Nanobody replacements against a NIPSNAP family protein

The target was a NIPSNAP family containing protein from Desulfosarcina ovata.

Target sequence: MITCYLRYVIDPYKIDQFEEYAKMWIPLVNKFEGTHHGYWLPYEGANNIAIALFSFPSLKAYEEYRMKIAQDEDCQKAFKFKEETRCIKSIERSFMKPLLE

Starting nanobody (both chains are numbered sequentially, with no antibody scheme): EVQLVESGGGLVQPGGSLRLSCAASDYTFGIIYMGWYRQAPGKGREFVAAITSSGSTLYADSVKGRFTISRDNSKNTVYLQMNSLRAEDTAVYYCAADVLRGGGDKYWGQGTQVTVSS

The two are predicted to dock like this:
Amino acid sequence: MITCYLRYVIDPYKIDQFEEYAKMWIPLVNKFEGTHHGYWLPYEGANNIAIALFSFPSLKAYEEYRMKIAQDEDCQKAFKFKEETRCIKSIERSFMKPLLE
Amino acid sequence: EVQLVESGGGLVQPGGSLRLSCAASDYTFGIIYMGWYRQAPGKGREFVAAITSSGSTLYADSVKGRFTISRDNSKNTVYLQMNSLRAEDTAVYYCAADVLRGGGDKYWGQGTQVTVSS
């Protein structure tokens, strides 16, 4: 099992649009055999950093997910929303090994 | 940043074949998948085929059985073998890549023209 860590630098004037974008992805990751652990939004401290965590059984499963979402209609709507709002300035994507026990 | 260079486009008669190539270079991250999209005049960009770095493939229904995507890992190059070409396959074909550590946005090549005409 691997965990994908996403760190977003967001436009602080567009937090509401980022929240709408994030809500789209929770069920979409789960649709493609992922487990979405949720988003963490700005609260106290930096006003423009958010993170998300989600897991897949393997890197191969993640690769297949990435390929499949490129064609999925609901995922395309989410990508279009990101493009139109420009609520995200940059994303860092990292892969981690979970230590749950 | 990732650089994608397409080649192999051209003019071909209906029923003919072409082989497109896309080489990836200038990257510091692993490639998740590479693939092909196409855009006919006045239409949106349409998915054609993709292959993951582990070898899993995906095809649009319109090209299944006629097109085959493959890859050469030693060169970070993917190929699209296009057989039984039809007039409706006429388009600019774009290579695309998704990479580890990218923001989820795809990287795109400049495109190569494929024209299927008598």
């Amino acid at each position: 099992m691997i965990t994908c860590y996403l760190r977003y630098v967001i436009d602080p004037y567009k937090i509401d649009q980022f929240e709408e974008y994030a809500k789209m992805w929770i069920p979409l990751v789960n649709k493609f055999e992922g487990t979405h652990h949720g988003y963490w939004l700005p609260y106290e401290g930096a006003n423009n950093i958010a993170i998300a965590l989600f897991s897949f059984p393997s890197l191969k499963a993640y690769e297949e997910y990435r390929m499949k979402i490129a064609q999925d209609e609901d995922c395309q709507k989410a990508f279009k929303f990101k493009e139109e709002t420009r609520c995200i300035k940059s994303i860092e994507r990292s892969f981690m090994k979970p230590l749950l026990e | 940043e990732v650089q994608l260079v397409e080649s192999g486009g051209g003019l071909v008669q209906p029923g003919g074949s072409l082989r497109l190539s896309c080489a990836a270079s200038d990257y510091t991250f692993g490639i998740i998948y590479m693939g092909w999209y196409r855009q006919a005049p006045g239409k949106g960009r349409e998915f054609v085929a993709a292959i993951t770095s582990s070898g899993s493939t995906l095809y649009a229904d319109s090209v299944k059985g006629r097109f085959t995507i493959s890859r050469d890992n030693s060169k970070n190059t993917v190929y699209l073998q296009m057989n039984s070409l039809r007039a409706e396959d006429t388009a600019v074909y774009y290579c695309a890549a998704d990479v580890l550590r990218g923001g989820g946005d795809k990287y795109w090549g400049q495109g190569t023209q494929v024209t299927v005409s008598s």

All structures and outcomes here came from computation, so every statement about binding is a prediction rather than a measurement.

The first candidate carried Y33->F/T52->S. In the starting nanobody, Y33 of CDR1 lay against target R66 and M67, and T52 of CDR2 against target E63 and M67. The calculation disfavored the pair. F33 kept both contacts, while S52 reached only M67. Either the missing tyrosine hydroxyl or the reduced packing could have been responsible. The starting design remained the parent, the running best on which each candidate was built.

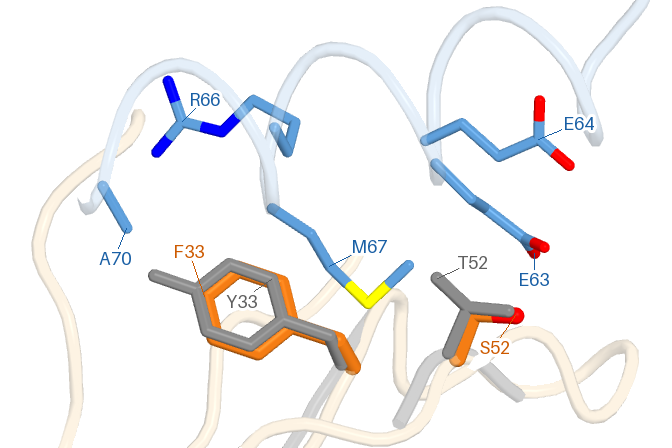
Y33->F/T52->S near target E63, R66 and M67, with old side chains gray, new ones orange and target residues blue. Only one of the repeated predictions is pictured each time, with dashes for its possible hydrogen bonds; some don't hold up in repeat predictions, and the text doesn't count them.

In Y33->F/L58->K/G103->S, the Y33 replacement was joined by changes to L58, which rested on target M67, and G103, which grazed target K82 and I91. This candidate scored below the parent and could not be confidently placed on the target. A lysine may be a poor neighbor for methionine, but no contacts were available to test that idea.

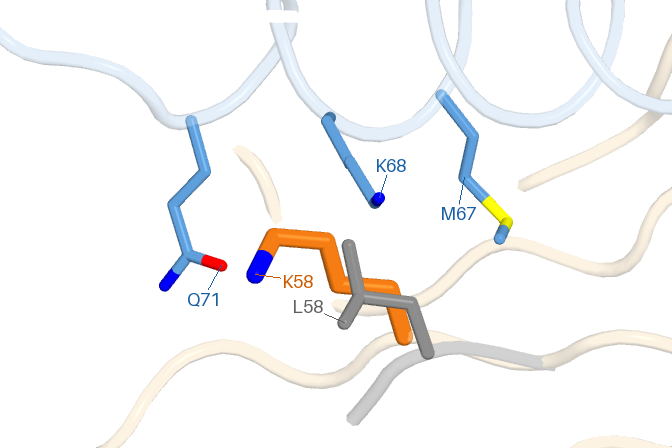
L58->K near target M67, K68 and Q71.

S53->G/L100->Y altered a CDR2 serine hydrogen-bonded to target E63 and a CDR3 leucine lying on target F95. The calculation favored it, and it became the parent. G53 hardly reached E63, but Y100 supplied a hydrogen bond to that glutamate and packed against target L59, E63 and F95. Tyrosine plausibly suited a site offering both nonpolar surface and a carboxylate, although the two replacements were not separated.

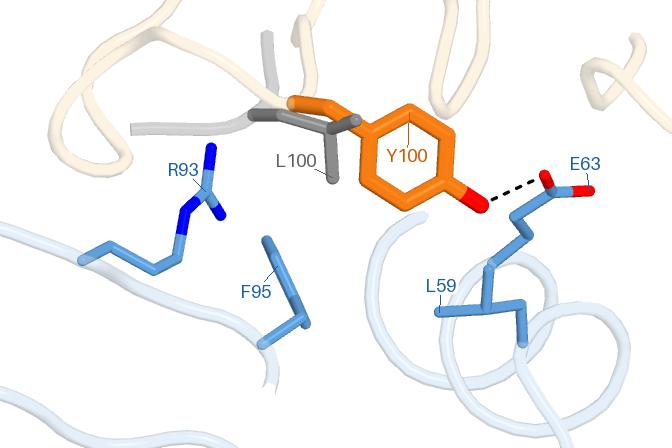
L100->Y among target L59, E63, R93 and F95.

Next came I31->S/S56->H. Binder I31 only brushed target E63, whereas S56 packed against target E64 and hydrogen-bonded to it. The candidate scored far below the parent. H56 still touched E64 but made no hydrogen bond, and nearby binder S54 lost its contact with target K60 and its backbone bond to E63. The bulkier ring may have disturbed the fit of CDR2.

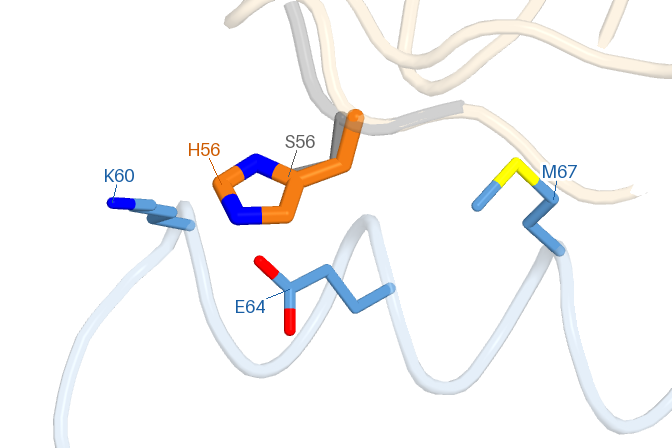
S56->H beside target K60, E64 and M67.

I32->P/T52->S/D105->V changed three loops at once. I32 lay on target E63 and R66, T52 on target E63, E64 and M67, and D105 formed a salt bridge with target K82. The calculation strongly disfavored the result and found no reliable binding arrangement. Proline could have distorted CDR1, and valine cannot pair with a lysine's charge, but the cause remained open.

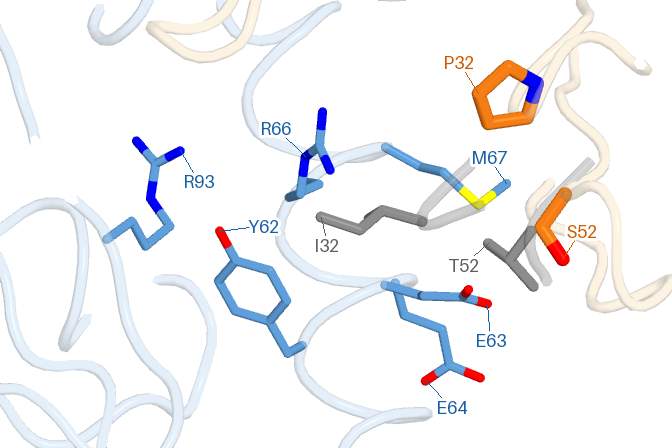
T52->S and I32->P near target Y62, E63, R66 and M67.

G103->A/G104->A added two methyl groups to CDR3, where G103 skimmed target I91 and R93 and the G104 backbone hydrogen-bonded to target R66. It scored about level with the parent, which was retained. A104 packed against I91 and R93, but the bond to R66 disappeared, as did one from the binder's G102 backbone to R93. New packing may have roughly offset the lost hydrogen bonds.

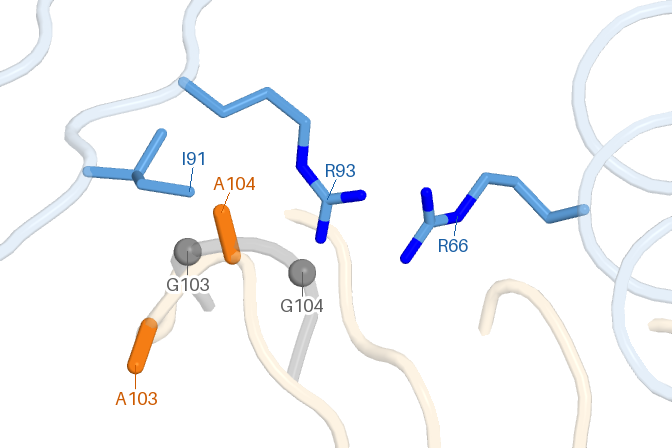
G103->A/G104->A near target R66, I91 and R93.

T52->S returned in T52->S/T57->I. The parent's T52 touched target E63, E64 and M67, while T57 had only marginal contact with M67. This pair scored above the parent and was carried forward. S52 packed against M67 alone, I57 stayed peripheral, and framework F47 gained contact with target A70. These contacts did little to explain the gain, though the result showed that serine was acceptable at 52 in this setting.

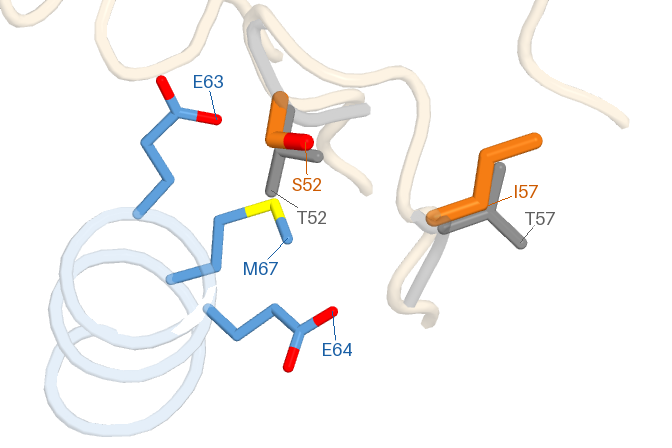
T52->S/T57->I near target E63, E64 and M67.

S54->R/Y59->F/G104->N followed. S54 touched target K60 and bonded to target E63 through both backbone and side chain, binder Y59 grazed target Q71, and G104 made its backbone bond to target R66. The calculation favored this candidate, making it the new parent. R54 kept the backbone bond, formed a salt bridge with E63 and lay along target L59 and K60, while binder S52 and G53 also gained hydrogen bonds to E63. N104 kept its backbone bond too, adding side-chain bonds to target R66 and R93 and packing on I91. F59 remained marginal. The gain probably reflected better polar pairing at both sites, with a cation meeting the glutamate and a neutral amide meeting the arginines.

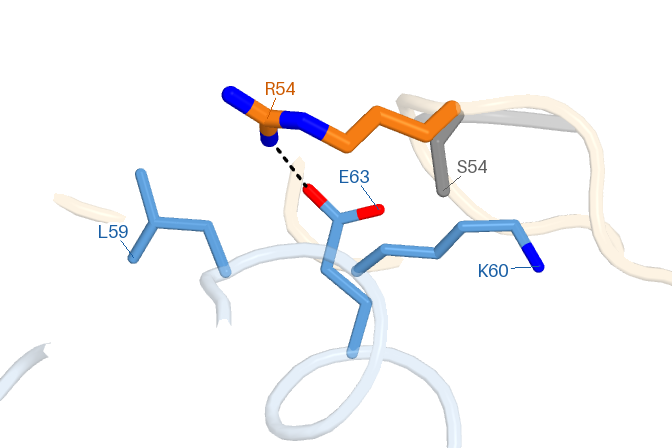
S54->R beside target L59, K60 and E63.

Y33->A/R54->S/N104->L removed the ring lying on target R66 and M67, the arginine paired with target E63, and the amide bonded to target R66 and R93. It scored below the parent. A33 touched only M67, and S54 returned to hydrogen bonding without a salt bridge. L104 packed against target L6, I91 and R93 but kept only the backbone bond to R66, and binder K106 came close to that arginine's like charge. Added nonpolar contact apparently did not cover the combined losses.

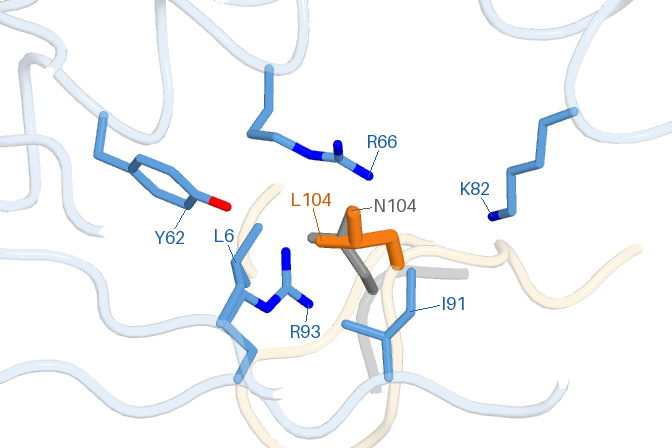
N104->L among target L6, R66, I91 and R93.

In L58->I/F59->L/N104->R, the replaced residues were L58, resting on target M67 and K68, F59, at the edge of target Q71, and N104, bonded to target R66 and R93. The calculation disfavored this set by a wide margin. I58 preserved its contacts and L59 of the binder made no steady ones. R104 lost all the asparagine's hydrogen bonds and scarcely reached target I91. Repulsion from the two target arginines was a likely contributor.

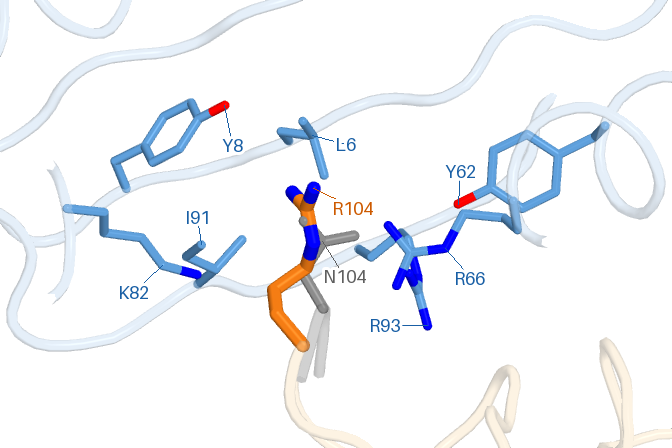
N104->R near target R66, K82, I91 and R93.

I31->Y/S52->G/Y100->Q involved three neighbors of target E63. I31 brushed it, S52 bonded to it while touching target M67, and Y100 bonded to it while packing on target L59 and F95. The candidate fell far below the parent. Y31 made no steady contact, G52 made very little, and Q100 offered only a backbone bond to target R93. The R54 salt bridge vanished, and binder S56 switched from target E64 to E63, suggesting that the binder shifted once these supports were gone.

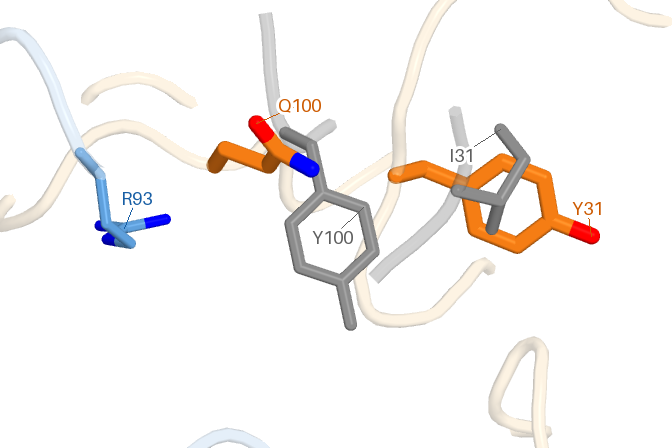
Y100->Q and I31->Y with target R93, the old binder being superimposed on the new pose.

S56->T/D98->Y/G102->H changed the serine bonded to target E64, the CDR3 aspartate bridging target R66 and R93, and a glycine in faint contact with R93. It was strongly disfavored by the calculation. T56 preserved the serine's interactions, and H102 gained packing on target E92 and a bond to the R93 backbone. Y98, however, only grazed R66. Losing a negative charge between two arginines seemed the likeliest cost.

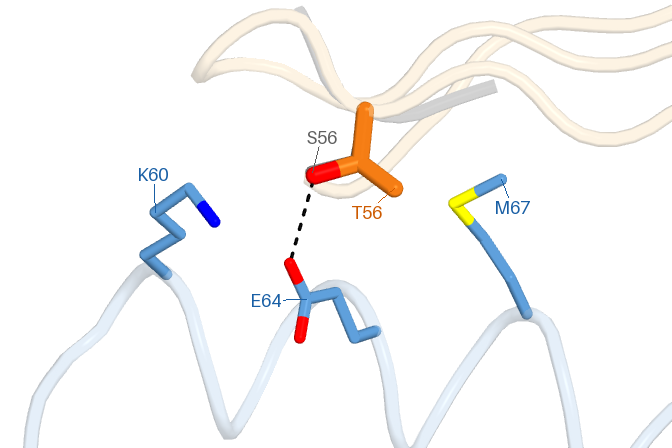
S56->T beside target K60, E64 and M67.

Y100->I/N104->W replaced the tyrosine spanning target L59, E63 and F95 and the asparagine bonded to target R66 and R93. The pair scored far below the parent. I100 touched only F95. W104 spread over target L6, W25, R66, F79 and I91 and retained the backbone bond to R66, but the side-chain hydrogen bonds of both positions were gone. Broad hydrophobic contact seemed unable to substitute for them.

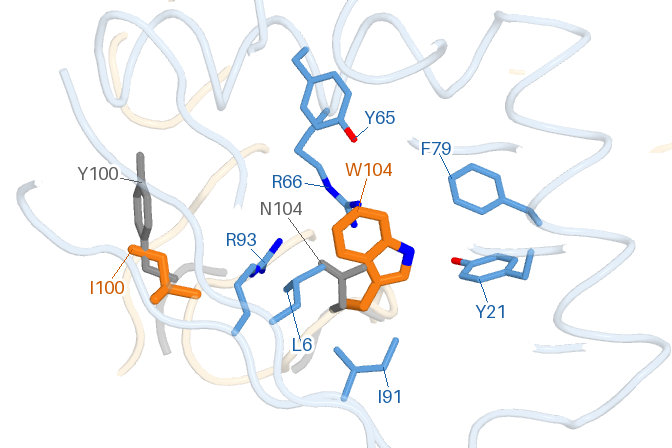
N104->W and Y100->I near target L6, R66, F79, I91 and R93.

G103->H/N104->R altered adjacent CDR3 residues, with G103 now bonded through its backbone to target R93 and N104 engaging target R66, I91 and R93. The calculation weighed heavily against it. Neither new residue held a steady contact, and in CDR2, S52 lost its hold on target E63. As with the earlier R104, charge repulsion may have displaced the loop, perhaps aided by the loss of a flexible glycine.

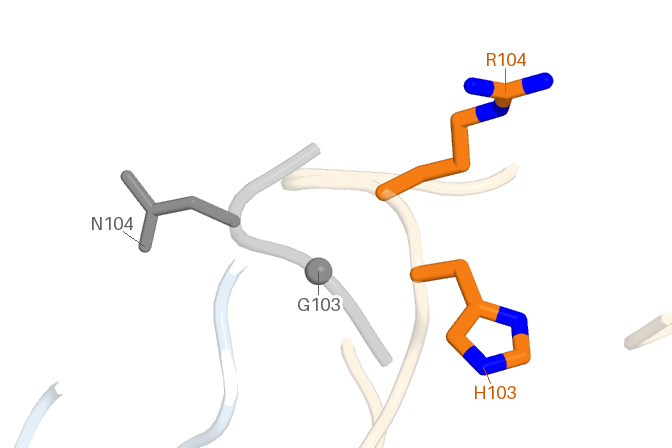
N104->R and G103->H, with the old binder superimposed on the new pose and no target residue near enough to draw.

I32->V/L58->F shortened the side chain lying on target Y62, E63 and R66 and enlarged the one on target M67 and K68. This candidate scored below the parent. V32 kept the same partners and F58 added target E64, while binder N104 lost its bond to target R93. That distant loss may have mattered, but the local contacts gave no clear explanation.

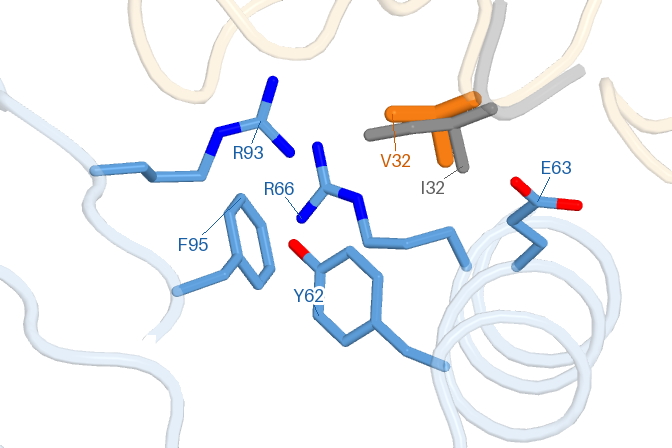
I32->V near target Y62, E63 and R66.

Y33->F/S52->N revisited the tyrosine on target R66 and M67 and the serine bonded to target E63. It was disfavored by a large margin. F33 again kept its contacts, but N52 touched only M67. Binder A50 lost contact with M67, G53 with E63 and R54 with target L59, while binder L58 and F59 engaged target Q71. Asparagine may have been too large for this spot, although Y33->F had also appeared only in disfavored candidates.

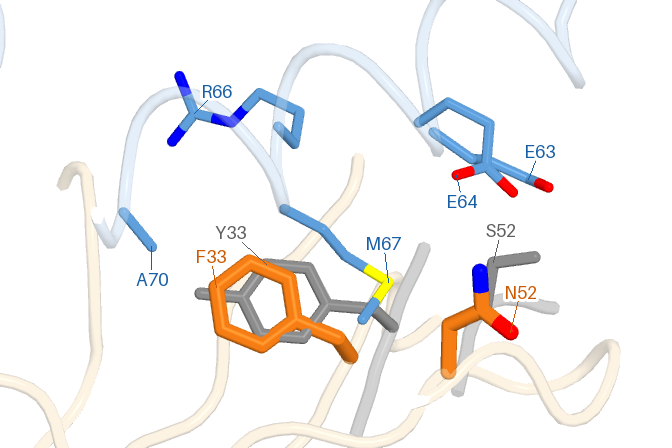
Y33->F/S52->N near target E63, R66 and M67.

D98->Y/D105->A removed two acidic groups from CDR3, one paired with target R66 and R93 and the other with target K82. The result scored far below the parent. Y98 packed against R66 and hydrogen-bonded to it, while A105 had no steady partner. New hydrogen bonds elsewhere in the loop apparently could not make up for the salt bridges, consistent with the previous D98->Y candidate.

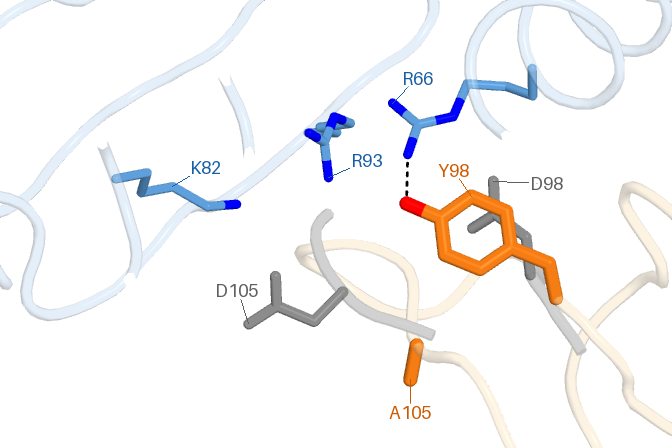
D98->Y/D105->A near target R66, K82 and R93.

In I32->W/V99->D, the old isoleucine lay on target Y62, E63 and R66, and the valine's backbone bonded to target R93. The calculation strongly disfavored the pair. W32 extended its reach to target L59 and F95, but D99 made no steady contact, and binder A50 and S52 both came away from target M67. The large ring may have wedged the surfaces apart, and an extra acid near R93 did not guarantee a salt bridge.

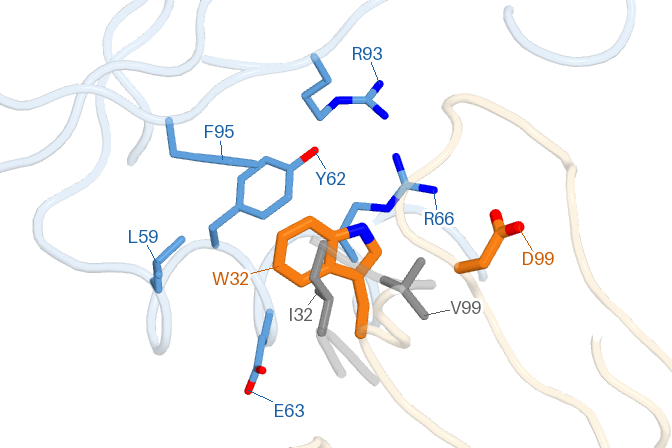
I32->W/V99->D near target L59, Y62, R66, R93 and F95.

Y33->Q/S56->G took away the ring on target R66 and M67 and the hydroxyl bonded to target E64. It scored far below the parent, with no dependable placement on the target. Losing both aromatic packing and a hydrogen bond was a plausible cause, though there were no contacts to confirm it.

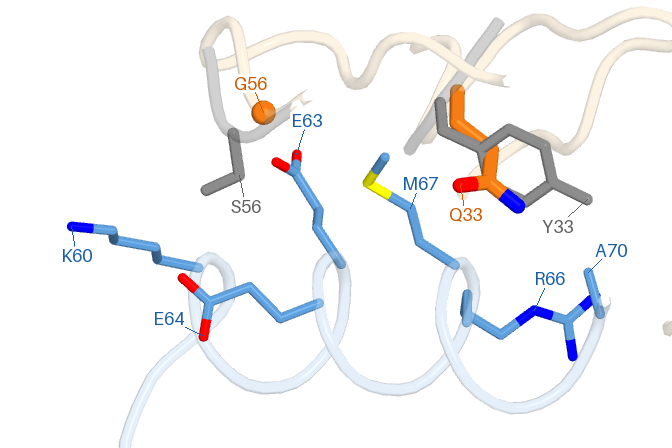
Y33->Q/S56->G near target E64, R66 and M67.

The best design overall was the eighth candidate, which had accumulated T52->S/S53->G/S54->R/T57->I/Y59->F/L100->Y/G104->N. It scored far above the starting nanobody, and its interface was predicted with confidence.

Final sequence: EVQLVESGGGLVQPGGSLRLSCAASDYTFGIIYMGWYRQAPGKGREFVAAISGRGSILFADSVKGRFTISRDNSKNTVYLQMNSLRAEDTAVYYCAADVYRGGNDKYWGQGTQVTVSS

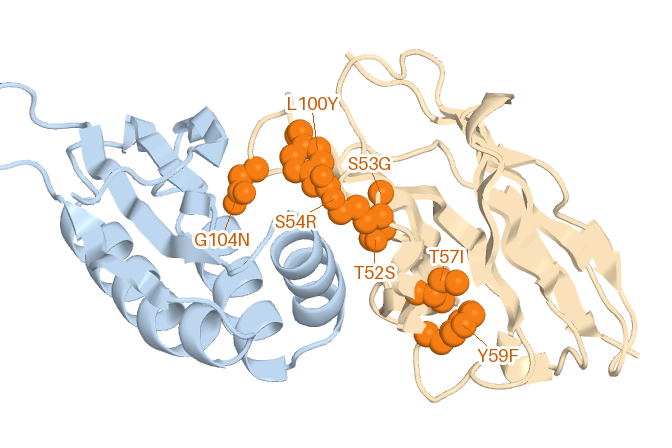
The final complex, with the target pale blue, the binder pale orange and side chains differing from the start shown as orange spheres.

Because replacements always came in groups, the preference at any one position remained an inference. Along the target's helical face, the predictions favored surrounding E63 with hydrogen-bond donors and a positive charge, supplied by binder S52, the G53 backbone, R54 and Y100. The Y100 ring also covered target L59 and F95, and a small hydroxyl at binder 56 served target E64. Packing was best left to binder I32 on target Y62, E63 and R66, Y33 on target R66 and M67, A50 and L58 on M67, and F47 on target A70 and Q71.

At the target's basic patch, the predictions favored acids at binder 98, for R66 and R93, and at 105, for K82. They also favored a neutral amide at 104, with the backbones of binder V99 and G103 bonded to target R93. They argued against arginine or large hydrophobic groups at 104, against removing D98 or Y33, and against added bulk at 32, 52 or 56. Extra packing generally went unrewarded when hydrogen bonds or salt bridges were lost along with it.